# Nanobody design against a Parcubacteria RelE/StbE toxin

The target was a type II toxin-antitoxin system mRNA interferase toxin of the RelE/StbE family, from the Parcubacteria group.

Target sequence: MVRPIRRVDTSARFEKEFRRLAKHLQKLAEKKDAVFRADAFHPSLETHKLGGALKDDWAYSVNQQYRVHFYFADDHTVVYVSIGTHEIYK

Starting nanobody, numbered sequentially along the chain: QVQLVESGGGLVQAGGSLRLSCVVSGSITDTSYMGWYRQAPGKQRELVAAIVLDIMPVYVDSVKGRFTISKDNAKKTVYLQMNSLKPEDTADYFCNLLSGSLFNSPVWGQGTQVTVSS

Co-folded model of the target and the binder:
């Protein structure tokens, strides 16, 4: 089932981390964001629920190393919390 | 300046078809997301279909199998082919695009009205 995202809000942490990415990673993240807004669970994103202390939160892949950490504010609204390597989970 | 102009709306009987067009003009650097949305009176604007990364269509369940989104890069035009129309499809239809940075607001067209009579 398709889950479109109508609104994405970004945290100050996400904005700082995004602006520190290399330009090619910024561009790739923007492409993945476009896919995400069309369907949050599109297979190419490998969207998954996080565990441990972050069990109510989610992530999707920008590439093999980089992820976006987010949570749903409602069915079609999300907040991007962080972007970075898999270390953002720890 | 980027502008989006929709056309092709009108009055059609249930079961009929319409083809909507959205022409993009101005200085455009990124059209990785273009979408069609609709808004019925008193309701929120909702996604109908999007074409992502130029080639990847996404449809909401209520239109899947009936509507087809496509893009002609040479004409800078996005289409919505709407078949098997139902009265519930009656709405103002809007084209949008995400203009470059993920922090920018989408660019919207002015809309084209579709009315499906029973």
């Amino acid at each position: 089932m398709v889950r479109p995202i109508r609104r994405v809000d970004t945290s100050a942490r996400f904005e700082k981390e995004f602006r520190r990415l290399a330009k090619h990673l910024q561009k790739l993240a923007e492409k993945k964001d476009a896919v995400f807004r069309a369907d949050a669970f599109h297979p190419s994103l490998e969207t998954h629920k996080l565990g441990g202390a972050l069990k109510d939160d989610w992530a999707y892949s920008v590439n093999q190393q980089y992820r976006v950490h987010f949570y749903f504010a409602d069915d079609h609204t999300v907040v991007y919390v962080s972007i970075g390597t898999h270390e953002i989970y720890k | 300046q980027v502008q989006l102009v929709e056309s092709g709306g009108g009055l059609v009987q249930a079961g009929g078809s319409l083809r909507l067009s959205c022409v993009v003009s101005g200085s455009i650097t990124d059209t990785s997301y273009m979408g069609w949305y609709r808004q019925a009176p008193g309701k929120q604007r909702e996604l109908v279909a999007a074409i992502v990364l130029d080639i990847m269509p996404v449809y909401v369940d209520s239109v899947k199998g009936r509507f087809t989104i496509s893009k002609d890069n040479a004409k800078k035009t996005v289409y919505l082919q709407m078949n098997s129309l139902k009265p519930e499809d009656t709405a103002d239809y809007f084209c949008n695009l995400l203009s470059g940075s993920l922090f920018n607001s989408p660019v919207w067209g002015q809309g084209t009205q579709v009315t499906v009579s029973s």

All structures and binding outcomes here were predicted by computation, and none was measured experimentally.

## G100D + F103V

G100D + F103V, both in CDR3, was predicted to impair binding severely. The binder's F103 had rested against target T10, F14, E15 and F18, while G100 grazed target E30. The new design could not be placed reliably. Valine may have been too small for that aromatic patch, or aspartate may have been repelled by E30. The starting nanobody remained the baseline.

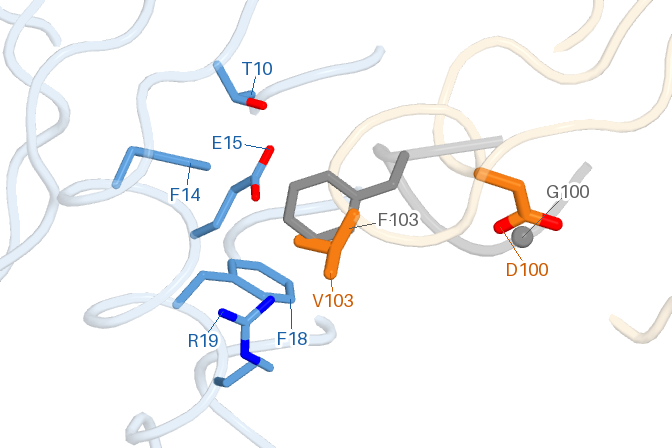
F103V + G100D, with old side chains in gray, new ones in orange and target T10, F14, E15, F18 and R19 in blue. In every panel, a dashed line is a polar contact in that particular model; the description keeps to bonds found in a majority of the models.

## S32W + M56I + S99L + L102F

Predicted affinity increased with S32W + M56I + S99L + L102F, which became the baseline. In CDR1, S32 had only brushed target A34, whereas W32 lay against K27, E30 and K31, whose long side chains can support a ring. In CDR3, F102 kept leucine's contacts with target F14, D33 and Y80 and added F18, A29 and E30, though a backbone hydrogen bond to R37 was lost.

The binder's I56, in CDR2, gave up methionine's packing against target V35 and scarcely reached H42. Position 99 made no consistent contact before or after. The new aromatic rings seemed the likeliest source of the gain, but neither was tested alone.

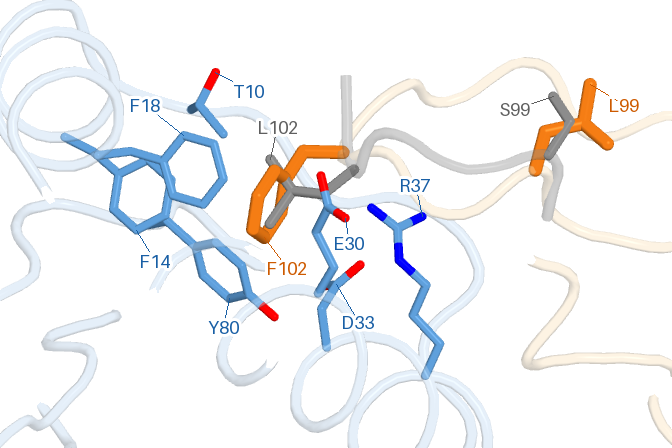
L102F + S99L beside target T10, F14, F18, E30, D33, R37 and Y80.

## L53F + Y59N + S101R

The modelled interaction got much weaker with L53F + Y59N + S101R. In the baseline, CDR2 residue L53 sat against target K31 and V35, while binder Y59 and S101 just reached target V2 and E30, respectively. No dependable binding position emerged. A rigid ring at 53 may have crowded the target helix, although either accompanying change could have been responsible.

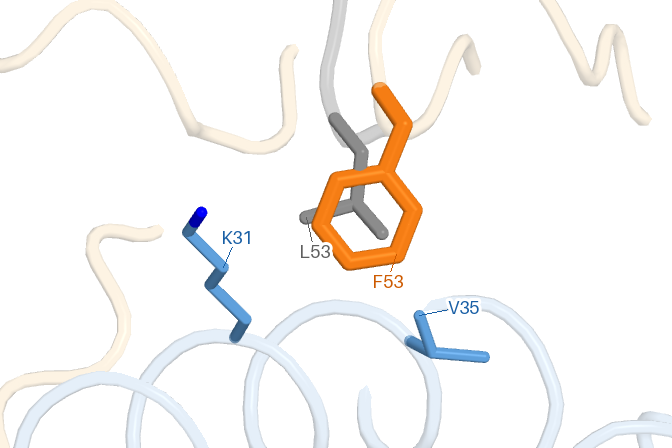
L53F with target K31 and V35.

## D30Y + V58F + F102Q + N104Y

D30Y + V58F + F102Q + N104Y was predicted to weaken binding greatly. Glutamine replaced the binder ring that had met target F14, F18 and Y80, and phenylalanine added bulk where V58 had fitted against target V2 and A38. Binder D30 and N104 had made little or no contact. The pose became uncertain, plausibly because a polar amide suited the aromatic patch poorly.

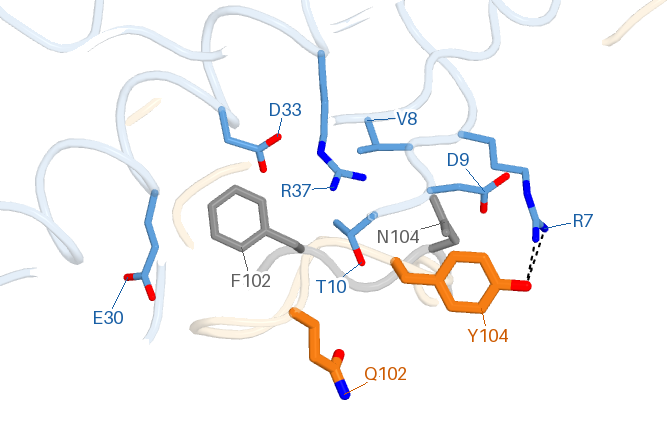
F102Q + N104Y near target R7, V8, D9, T10, E30, D33 and R37.

## W32I + V52I + G100D + F102S

With W32I + V52I + G100D + F102S, predicted affinity fell sharply. The binder lost the W32 ring from target K27, E30 and K31 and the F102 ring from the aromatic patch. It also gained bulk beside target V35 and an acid near E30. Lost packing was a reasonable explanation, but there was no reliable complex in which to check it.

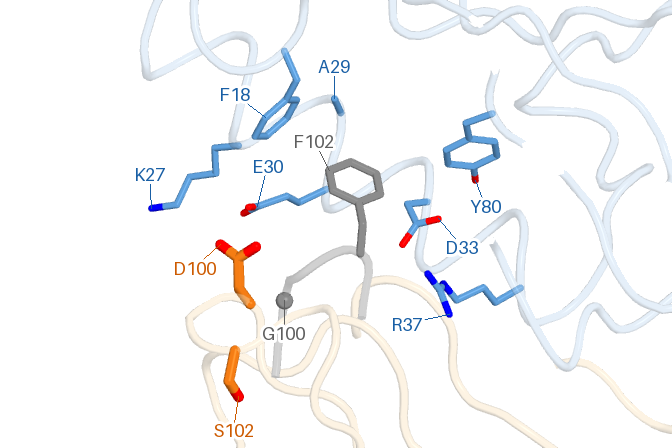
F102S + G100D laid onto the baseline pose, with target F18, K27, A29, E30, D33, R37 and Y80.

## F102N + F103I

The F102N + F103I design was predicted to bind far more weakly, and its placement was unresolved. In this baseline, binder F103 had no persistent contact, while F102 packed broadly across target F14, F18, Y80 and the nearby helix. That contrast suggested that the small, polar asparagine was the more costly change.

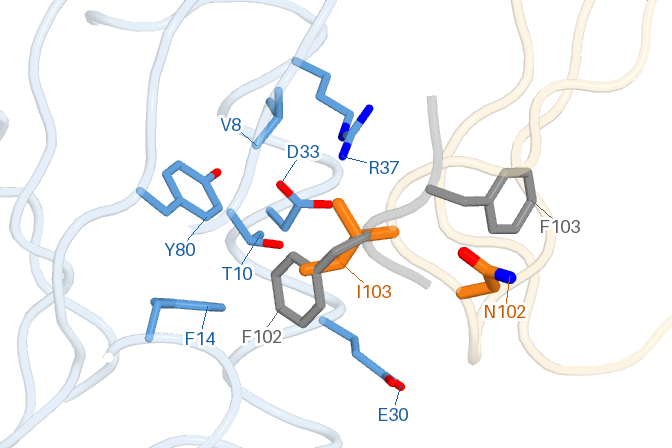
F102N + F103I overlaid on the baseline pose, near target V8, T10, F14, E30, D33, R37 and Y80.

## L53D

L53D alone was predicted to impair binding strongly. Leucine had packed against target K31 and V35; aspartate stayed against K31 and formed a salt bridge with it, but left V35. The binder's W32 also lost its contacts with target K27, E30 and K31. New contacts from binder Y33, L98 and L99 to target K31, A34 and E30, respectively, did not compensate. Nonpolar packing here appeared to be worth more than pairing with the lysine's charge.

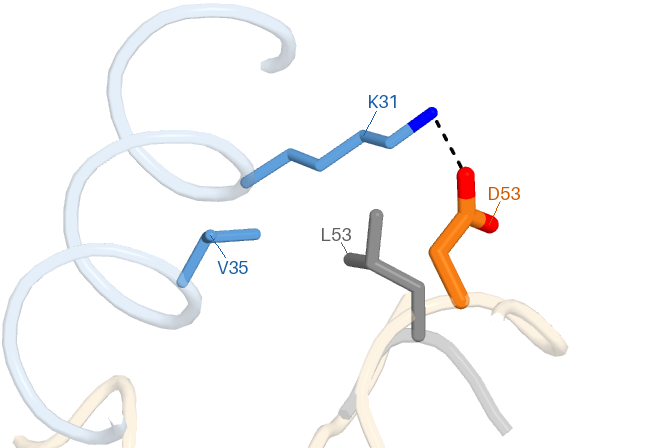
L53D beside target K31 and V35.

## Y59I

Y59I was predicted to strengthen binding and was carried forward. Tyrosine and isoleucine at this CDR2 position both made only glancing contact with target V2, so the contacts did not explain the gain.

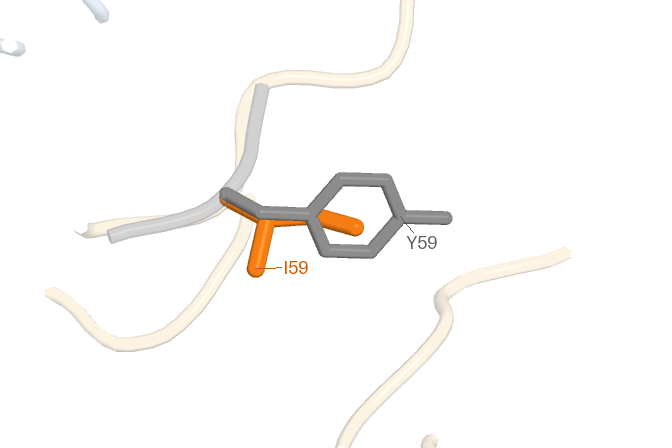
Y59I, with no target residue close enough to be drawn.

## I59R + F102Y + F103I

Predicted affinity decreased steeply with I59R + F102Y + F103I, leaving no trustworthy pose. In the updated baseline, binder F103 lay against target T10, E15 and F18, so both altered CDR3 residues had been in contact. Tyrosine's hydroxyl may have been hard to bury at 102, but the lost ring at 103 and the new charge at peripheral position 59 were also possible causes.

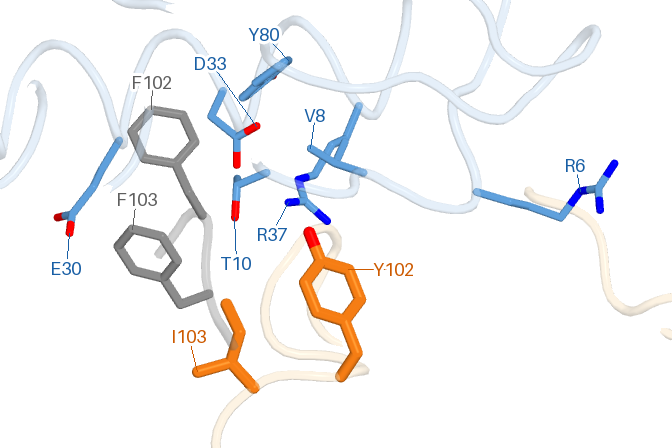
F102Y + F103I placed on the baseline pose, with target R6, V8, T10, E30, D33, R37 and Y80.

## Y33R + L53F + I56V + F102R

Y33R + L53F + I56V + F102R made the modelled interaction much weaker. In CDR1, Y33 had packed against target A34, R37 and A38, so arginine there risked repulsion from R37. Binder R102 brought charge to the aromatic patch, F53 added bulk near target V35, and V56 shortened a marginal side chain. Without a settled pose, these possible costs could not be separated.

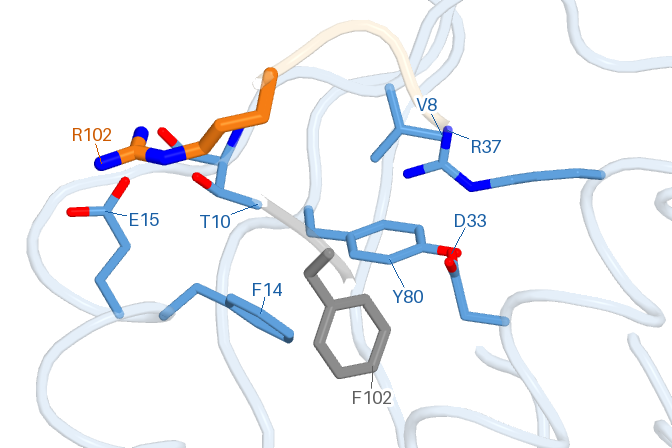
F102R laid onto the baseline pose, among target V8, T10, F14, E15, D33, R37 and Y80.

## G100K + F102Y

A large drop in predicted affinity followed G100K + F102Y. Lysine at binder position 100 might have paired with nearby target E30, but no credible complex was obtained. This was another loss involving tyrosine at 102, consistent with a poorly tolerated hydroxyl, though the long lysine could equally have disturbed CDR3.

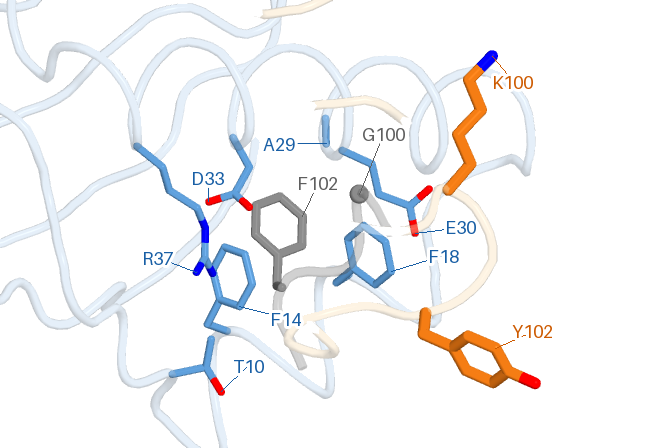
F102Y + G100K superposed on the baseline pose, with target T10, F14, F18, A29, E30, D33 and R37.

## T29S + G100S + F103P

The T29S + G100S + F103P design was predicted to bind more tightly and became the baseline. None of the new residues made lasting target contact, and F103's packing against target T10, E15 and F18 disappeared. Their neighbours gained instead: binder S101 packed against and hydrogen-bonded to target D33, and F102 reached target T10. Proline restricts the backbone and may have held CDR3 in a more suitable shape, although its effect was not isolated from the serines'.

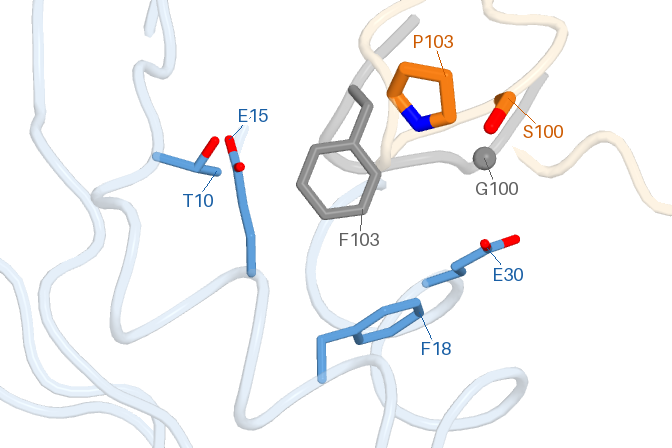
F103P + G100S near target T10, E15, F18 and E30.

## L53N + V58Y + I59E + F102I

L53N + V58Y + I59E + F102I was predicted to weaken binding substantially, and the nanobody's position became uncertain. The changes put a polar group by target V35, a large ring by V2 and A38, and an acid at the interface edge. Binder I102 remained hydrophobic, but its branched shape may have fitted the aromatic patch less well than phenylalanine.

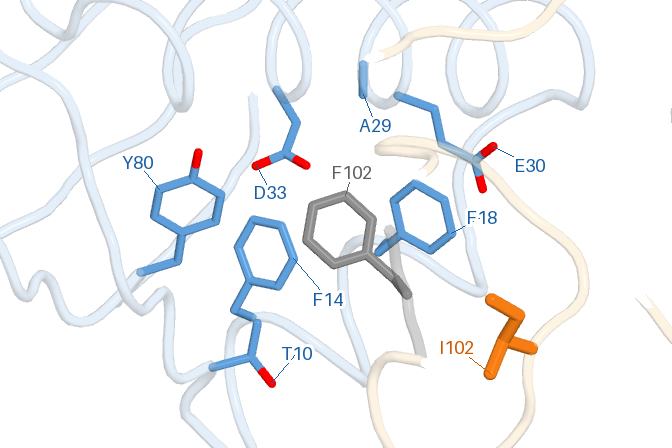
F102I overlaid on the baseline pose, with target T10, F14, F18, A29, E30, D33 and Y80.

## W32I + L53V + V58F

The modelled interaction weakened greatly with W32I + L53V + V58F. Binder W32 had packed against target E30 and K31, whereas I32 only skimmed E30 and A34. The shorter V53 lost target K31 and V35, and F58 kept target A38 but exchanged V2 for D39. A salt bridge from binder D30 to target K27 and a contact from binder D61 to target M1 also vanished. Less bulk at 32 and 53, with more at 58, may have shifted how the nanobody sat.

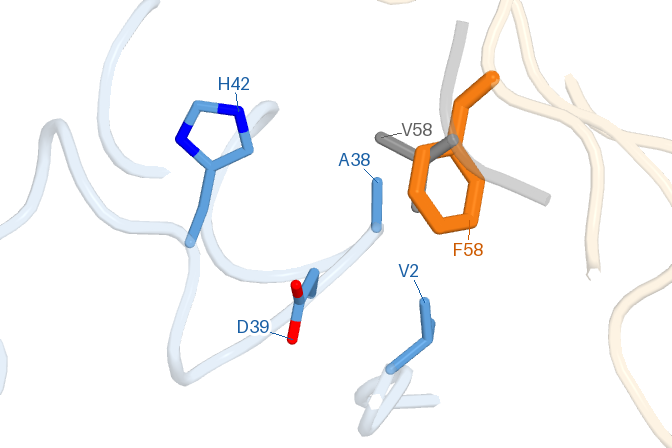
V58F beside target V2, A38, D39 and H42.

## Y33F + P106E

Y33F + P106E was predicted to improve binding, and both changes were kept. Binder F33 retained tyrosine's contacts with target A34, R37 and A38, suggesting that the hydroxyl was dispensable. In CDR3, P106 had made no regular contact, while E106 formed a salt bridge with target R6. That charge pair offered the clearest explanation, though the changes were only tested together.

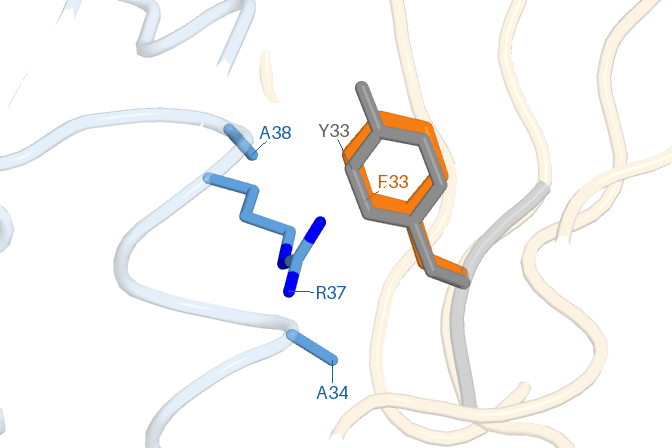
Y33F with target A34, R37 and A38.

## F102W + N104R

Predicted affinity decreased with F102W + N104R, so the baseline stood. Binder W102 kept target F14, F18, D33 and Y80 and hydrogen-bonded to E15, but lost T10 and E30. Binder R104 traded asparagine's hydrogen bond to target R37 for packing against it, a salt bridge with D33 and a hydrogen bond to the E30 backbone.

Binder S100 gained a hydrogen bond to target E30, but S101 lost target D33 and L98 lost target R37. The larger side chains seemed to displace a better-fitting CDR3 arrangement despite their new polar contacts.

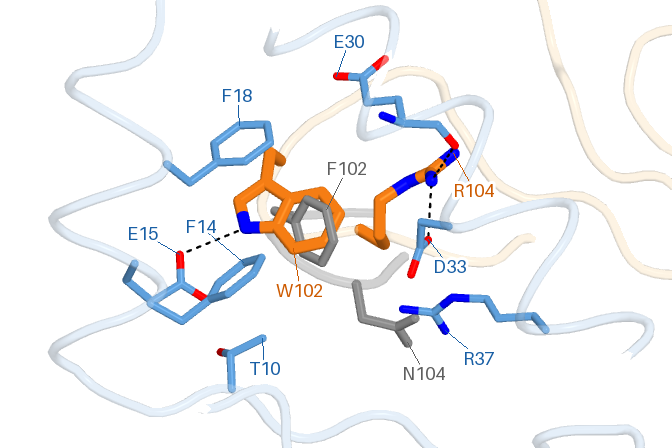
F102W + N104R among target T10, F14, E15, F18, E30, D33 and R37.

## The final design

The best design came from adding Y33F + P106E and was predicted to bind far more tightly than the start, with a confidently modelled interface. Altogether it carried T29S + S32W + Y33F + M56I + Y59I + S99L + G100S + L102F + F103P + P106E.

Final sequence: QVQLVESGGGLVQAGGSLRLSCVVSGSISDTWFMGWYRQAPGKQRELVAAIVLDIIPVIVDSVKGRFTISKDNAKKTVYLQMNSLKPEDTADYFCNLLLSSFPNSEVWGQGTQVTVSS

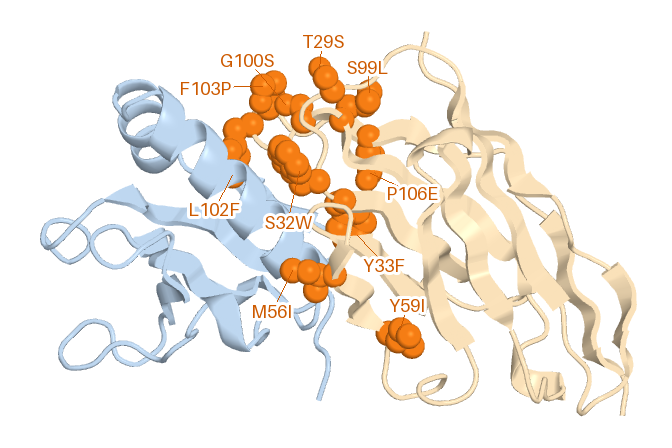
The final complex, with the target in pale blue, the binder in pale orange and side chains that differ from the start as orange spheres.

## What this target wants from a binder

The predictions favored phenylalanine at binder position 102, against target F14, F18 and Y80. Along the target helix from K31 to A38, they favored tryptophan at 32, an aromatic ring at 33 and leucine at 53. Binder V52 added packing against target V35, while L47 and V58 covered target P4, V2 and A38.

Polar contacts surrounded this packing in the best model. Binder S101 and N104 hydrogen-bonded to target D33 and R37, respectively, and an acid at 106 joined framework Y37 and W108 around target R6. Position 103 did not need to touch the target.

The clearest thing to avoid was aspartate at 53, even with its salt bridge. The predictions also disfavored designs with other replacements of L53 or F102, isoleucine at 32, a ring at 58 or a charge at 100, although each of those changes was tested only in combination.